# A minibinder interface on an Enterococcus oxidase-domain protein

An isoleucine next to the end of the target chain distinguished this binding site, offering both a hydrophobic side chain and a backbone open to hydrogen bonding. The target was a putative pyridoxamine 5'-phosphate oxidase domain-containing protein from Enterococcus, possibly a single domain of it, and the binder was a 67-residue minibinder. All structures were predicted, and all outcomes rest on a computed assessment of the interface that no experiment has confirmed.

Target sequence: MEIHERIVRLLNSSTVFLISTIDQRDFPTVITVSEPLWREGLLRLQFYLDSNGETVKNIHCNPNGSVCCYEEIEHESLLLKGKFTIEQIESPEAIEPKLSAYQKELNHQKPVLVNFETWTARIHMDKKTKDIIV

Starting binder: NQEREEAREQIEELAEYIEKLIEELKEKGESEEDSKLGEEVRDNRSWLLRLMRRHGISPSKYIGLFQ

Predicted complex (target, then binder):
């Protein structure tokens, strides 16, 4: 199967993404999040998070991080390294139609949009690892 | 240099994938604006443009993919 098709399938089929940030003690921190509200291929992804959480605090101090999704049956994974930025929600009414039922039930106290810009990409498939130029 | 040559190879592969997606749109009779497959075409065009810009590669060979 063509590598770009596998990347697109993996991104489209993933309902859980892993977000990695660096905390104030320089520990890697990983959380699970819902799929992006929108994305531009693998280049830019937008996530729905609570600004009271540790991840947003980490991003304020260090925007570097990663995004990972994986498929356990075929053992495929995509690792994106890049930078996060925080975007305030100007119009909650404009965001609500974009939320899944699960995302609406999260009831974030201080919801924000977390944007990710990919700098490097790496895929694991067919028991091999390949760097993808971005 | 070697980095530019790797970029050219991946650009060719991505361009071939975009061609495949465009042909798939035609076979299904779907429009680019109103389908998930059309969204994939647009997203991969953006990636192709980014690669060409970042590595100083002319888009002239691939103009047909953006029509």
């Amino acid at each position: 199967m063509e590598i770009h098709e596998r990347i697109v399938r993996l991104l489209n089929s993933s309902t859980v993404f892993l977000i990695s940030t660096i905390d104030q003690r320089d520990f890697p921190t990983v959380i699970t999040v819902s799929e992006p509200l929108w994305r531009e291929g693998l280049l830019r992804l937008q996530f729905y998070l609570d600004s009271n959480g540790e991840t947003v605090k980490n991003i304020h101090c260090n925007p570097n991080g990663s995004v990972c999704c994986y498929e356990e049956i075929e053992h495929e994974s995509l690792l994106l390294k890049g930078k996060f930025t925080i975007e305030q929600i100007e119009s909650p009414e404009a965001i609500e139609p974009k939320l899944s039922a699960y995302q609406k039930e999260l009831n974030h106290q201080k919801p924000v949009l977390v944007n990710f810009e990919t700098w490097t990409a790496r895929i694991h498939m067919d028991k091999k690892t390949k760097d993808i130029i971005v | 240099n070697q980095e530019r040559e790797e970029a050219r190879e991946q650009i060719e592969e991505l361009a071939e994938y975009i061609e495949k997606l465009i042909e798939e749109l035609k076979e299904k009779g779907e429009s680019e604006e109103d389908s998930k497959l059309g969204e994939e075409v647009r997203d991969n065009r953006s990636w192709l443009l980014r690669l060409m810009r970042r590595h100083g590669i002319s888009p002239s060979k691939y103009i047909g993919l953006f029509q």

Two binder helices formed the starting interface. On the first, Q10 met that isoleucine, target I133, while L14, Y17 and K20 faced the helix bearing target H4 and E5. The second ran from target N12 past a hydrophobic patch formed by target L42, L43 and I132. Each edit was made on the working design, the best so far, and compared with it.

## The target's N-terminal helix

The first design changed Y to K at position 17, on the first binder helix, and was far inferior by the score. The tyrosine had rested against target E2, H4 and E5, whereas the lysine design yielded no reliable bound structure. A positive charge apparently could not replace the ring, despite the nearby glutamates.

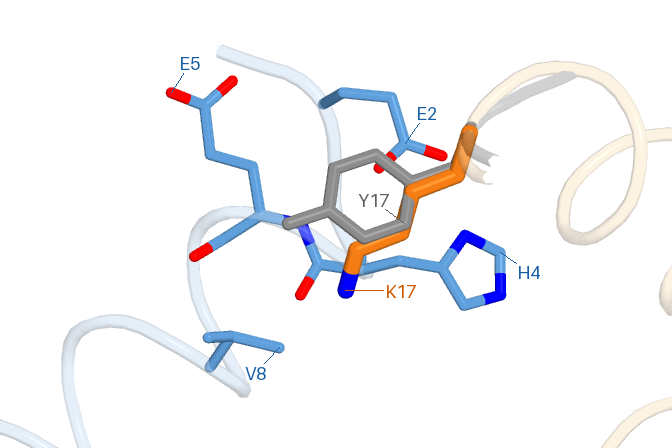
Y to K at position 17, overlaid on the earlier pose, with the old side chain gray, the new one orange and target E2, H4, E5 and V8 blue. These views use one predicted model apiece and draw its polar contacts as dashes; the text goes by what most predictions agree on, which may be fewer bonds.

With Y to F at position 17, predicted affinity increased, and this became the working design. The ring kept target H4 and E5 and traded E2 for V8. Removing the hydroxyl probably suited the nonpolar valine, although binder Q10 lost a hydrogen bond to the target D131 backbone and binder E13 lost its salt bridge to target K130.

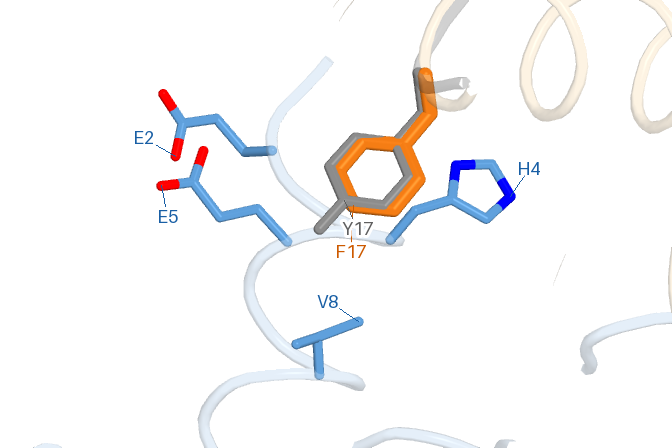
Y to F at position 17, beside target E2, H4, E5 and V8.

Editing K to R at position 36, on the second helix, left the score essentially unchanged. Both basic side chains only grazed target N12. Binder Q10 picked up contact with target I132 without evident benefit, and lysine stayed.

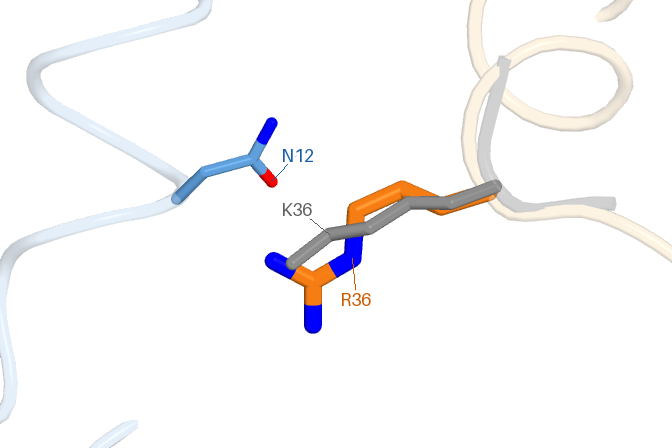
K to R at position 36, near target N12.

The design with E to D at position 40 greatly outperformed the working design in silico and replaced it. Both acids, projecting from the second helix, lay against target V8 and hydrogen-bonded to target N12, but binder K36 now also bonded to N12. The shorter side chain may have allowed a better polar fit around this asparagine.

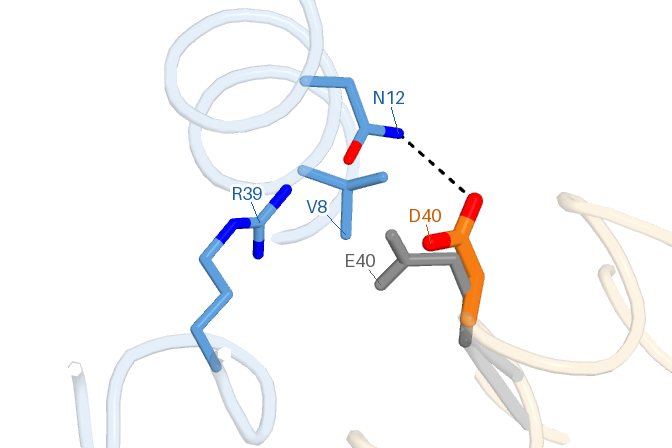
E to D at binder position 40, with target V8, N12 and R39.

## The hydrophobic patch and its flanks

Changing W to L at position 47 made little difference to predicted affinity and was not adopted. This second-helix tryptophan had touched target H4, I7, L42, L43 and I132 and hydrogen-bonded to the I133 backbone; leucine reached only L42 and L43. Among other shifts, binder R50 lost its salt bridge to target E117, while binder Q10 and E13 regained their bonds to target D131 and K130, perhaps compensating.

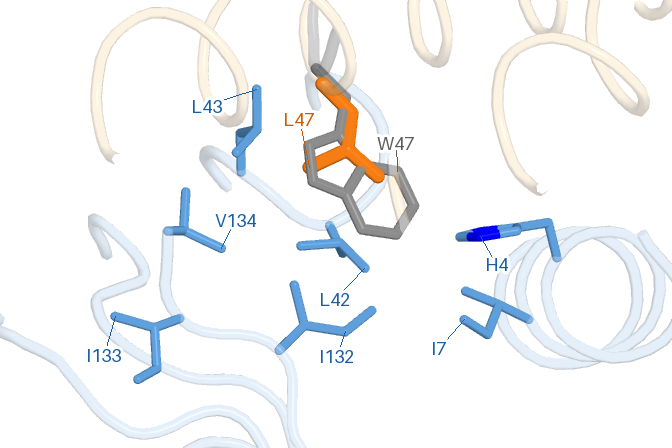
W to L at position 47, among target H4, I7, L42, L43 and I132 to V134.

The calculation was indifferent to A to M at position 7, on the first helix. Methionine settled against target I133, which alanine had only brushed, and binder Q10 bonded to the target D131 backbone. The added contact brought no clear return, so alanine remained.

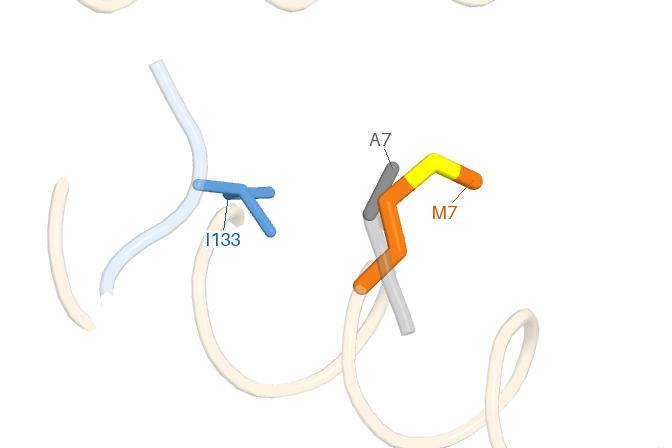
A to M at position 7, next to target I133.

After the edit of F to L at position 17, predicted affinity decreased sharply. Phenylalanine in the working design now spanned target E2, H4, E5 and V8, but leucine held only H4 and E5. Binder Q10 and E13 gained contact with target H4, E13 approached the like-charged target E2, and binder R50 lost its bridge to target E117. A flat ring seemed to cover this surface better than a branched chain.

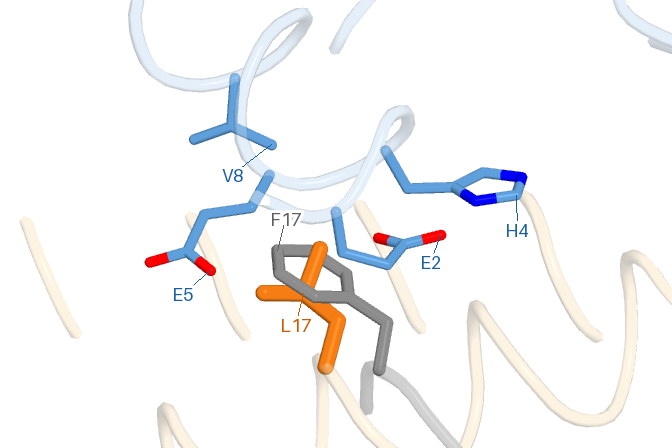
F to L at position 17, facing target E2, H4, E5 and V8.

The next design, W to F at position 47, was strongly disfavored by the calculation. It could not be placed on the target with confidence. Phenylalanine lacks the ring NH available for bonding to the target I133 backbone, but so does the tolerated leucine, and the contacts did not explain the difference.

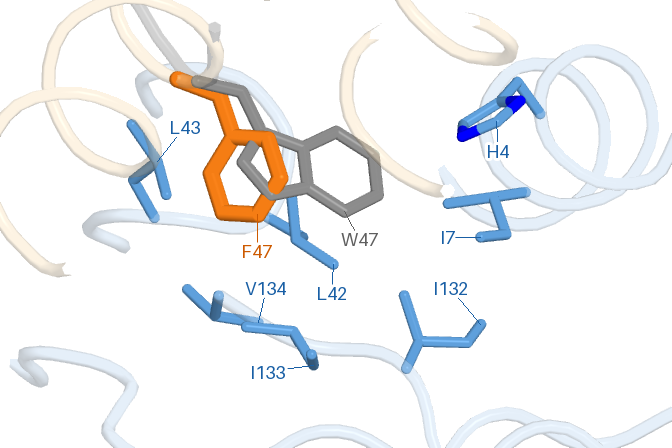
W to F at position 47, overlaid on the earlier pose among target H4, I7, L42, L43 and I132 to V134.

Editing H to Y at position 55 gave a design superior by the score, which became the working design. Both rings, late in the second helix, leaned on target I133, and the larger tyrosine plausibly covered it better. Elsewhere, target E2 lost contact with binder F17 and lay close to binder E13.

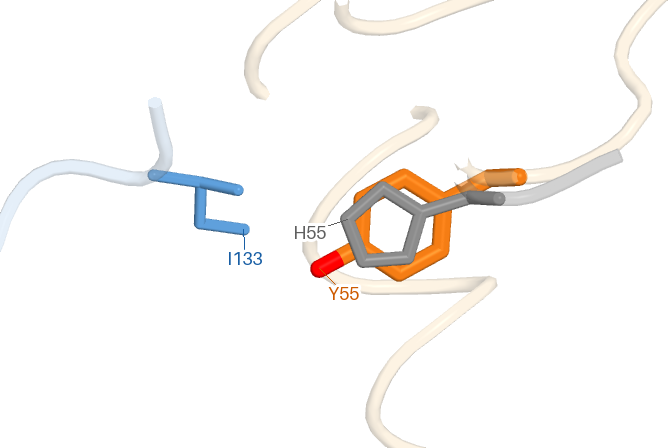
H to Y at position 55, against target I133.

## The rim of the interface

With D to I at position 40, the design underperformed in silico. Isoleucine preserved contact with target V8 but could not hydrogen-bond to target N12, and binder K36 also let go of N12. Losing these polar links probably outweighed any relief from binder E13 parting from target E2.

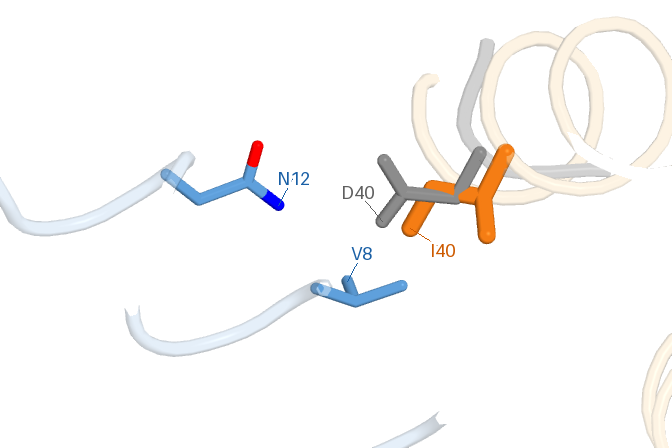
D to I at binder position 40, with target V8 and N12.

Predicted affinity decreased with A to G at position 7. Neither residue made much contact with target I133, and the shifts at target E2, toward binder F17 and away from binder E13, looked harmless. The contacts offered no explanation, though glycine's flexibility may have destabilized the first helix.

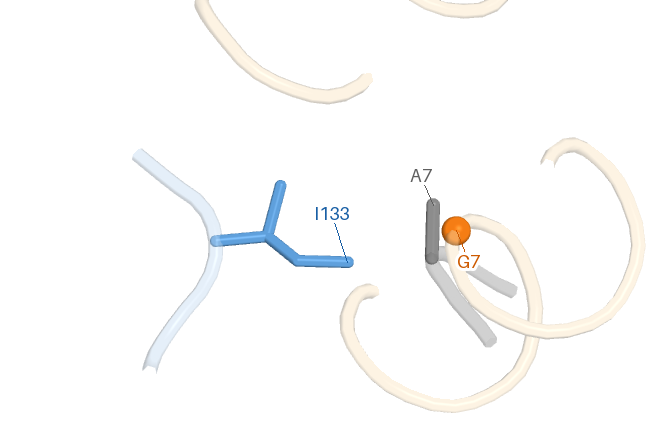
A to G at position 7, near target I133.

A design carrying E to R at position 12 scored about level with the working design and was set aside. Neither side chain at this first-helix position engaged the target consistently, which probably explained why reversing the charge mattered so little.

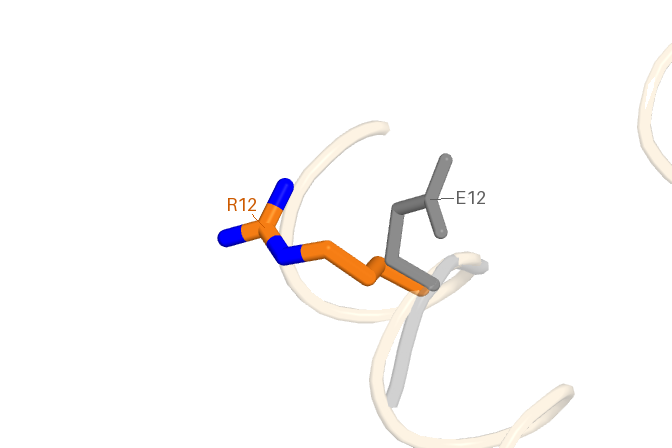
E to R at position 12, with no target residue close enough to be drawn.

## Contacts along the two binder helices

The edit of R to F at position 50 proved far inferior by the score. From the second helix, arginine had lain along target L43 and V134 and hydrogen-bonded to the T118 backbone; with phenylalanine, no dependable complex emerged. The site appeared to suit a long, flexible chain ending in a hydrogen-bond donor.

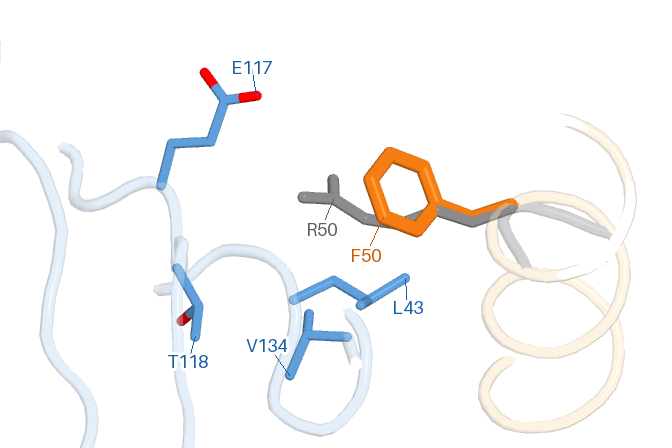
R to F at position 50, overlaid on the earlier pose by target L43, E117, T118 and V134.

Changing A to D at position 7 left predicted affinity about the same, and alanine was retained. Aspartate made fuller contact with target I133, as did binder I11, while binder Q10 bonded to the target D131 backbone and binder F17 regained target E2. Binder W47 lost target I7, possibly offsetting these gains.

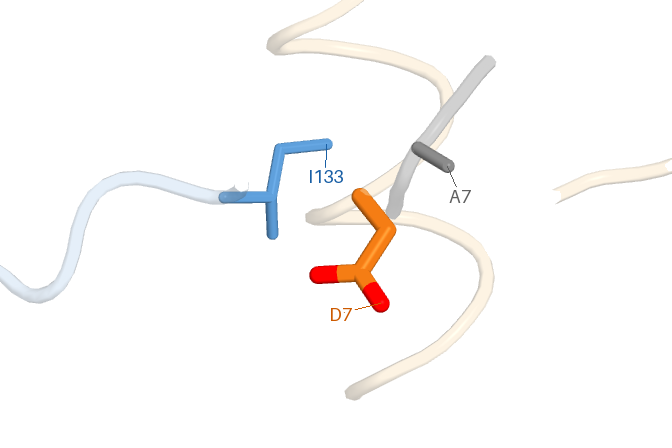
A to D at position 7, beside target I133.

The calculation heavily disfavored F to N at position 17. The ring had covered target H4, E5 and V8, whereas the asparagine design had no trustworthy binding arrangement. A small polar amide presumably offered too little packing surface, consistent with the aromatic preference suggested by lysine and leucine.

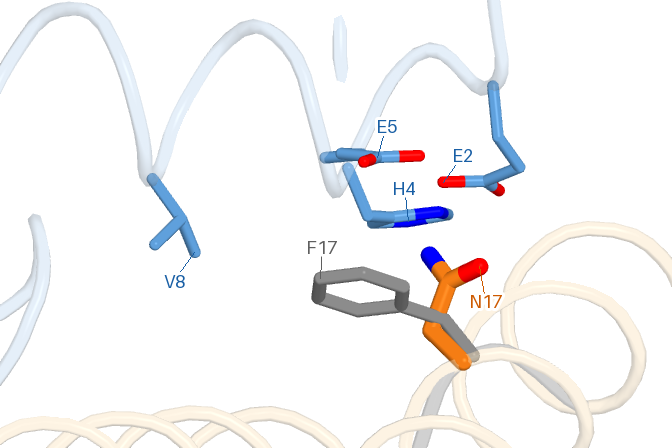
F to N at position 17, overlaid on the earlier pose by target E2, H4, E5 and V8.

With Q to Y at position 10, the design underperformed in silico by a wide margin. The first-helix glutamine had both touched target I133 and hydrogen-bonded to its backbone, while the tyrosine design's placement was uncertain. A bulky, rigid ring may have been unable to reproduce the amide's geometry.

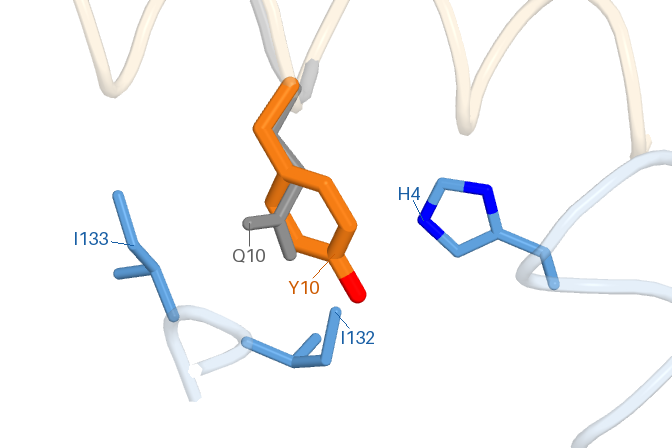
Q to Y at position 10, overlaid on the earlier pose by target H4, I132 and I133.

## The whole interface

The best design combined Y to F at position 17, E to D at position 40 and H to Y at position 55. It was far superior to the starting binder by the score, and its interface was predicted with confidence.

Final binder: NQEREEAREQIEELAEFIEKLIEELKEKGESEEDSKLGEDVRDNRSWLLRLMRRYGISPSKYIGLFQ

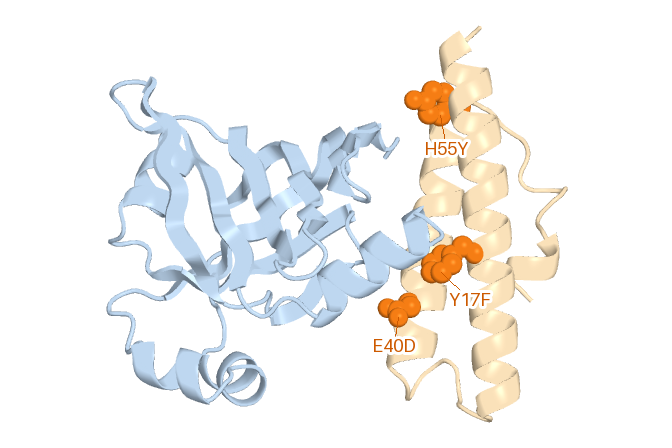
The final complex, with the target pale blue, the binder pale orange and the side chains that differ from the start as orange spheres.

Against the target's N-terminal helix, the predictions favored an aromatic ring at binder position 17, preferably phenylalanine, over target H4, E5 and V8. At binder position 40 they favored a short hydrogen-bonding side chain, aspartate, which shared target N12 with binder K36. Around the target's C-terminal residues, they favored glutamine at binder position 10 and arginine at 50, each combining packing with a bond to the target backbone, and tyrosine at 55 against target I133. Tryptophan at binder position 47 covered the hydrophobic patch, although leucine did about as well.

The predictions argued against lysine, leucine or asparagine at binder position 17, isoleucine at 40, tyrosine at 10, phenylalanine at 47 or 50, and glycine at 7. Larger side chains at binder position 7 and arginine at 12 or 36 were tolerated but added no clear predicted affinity.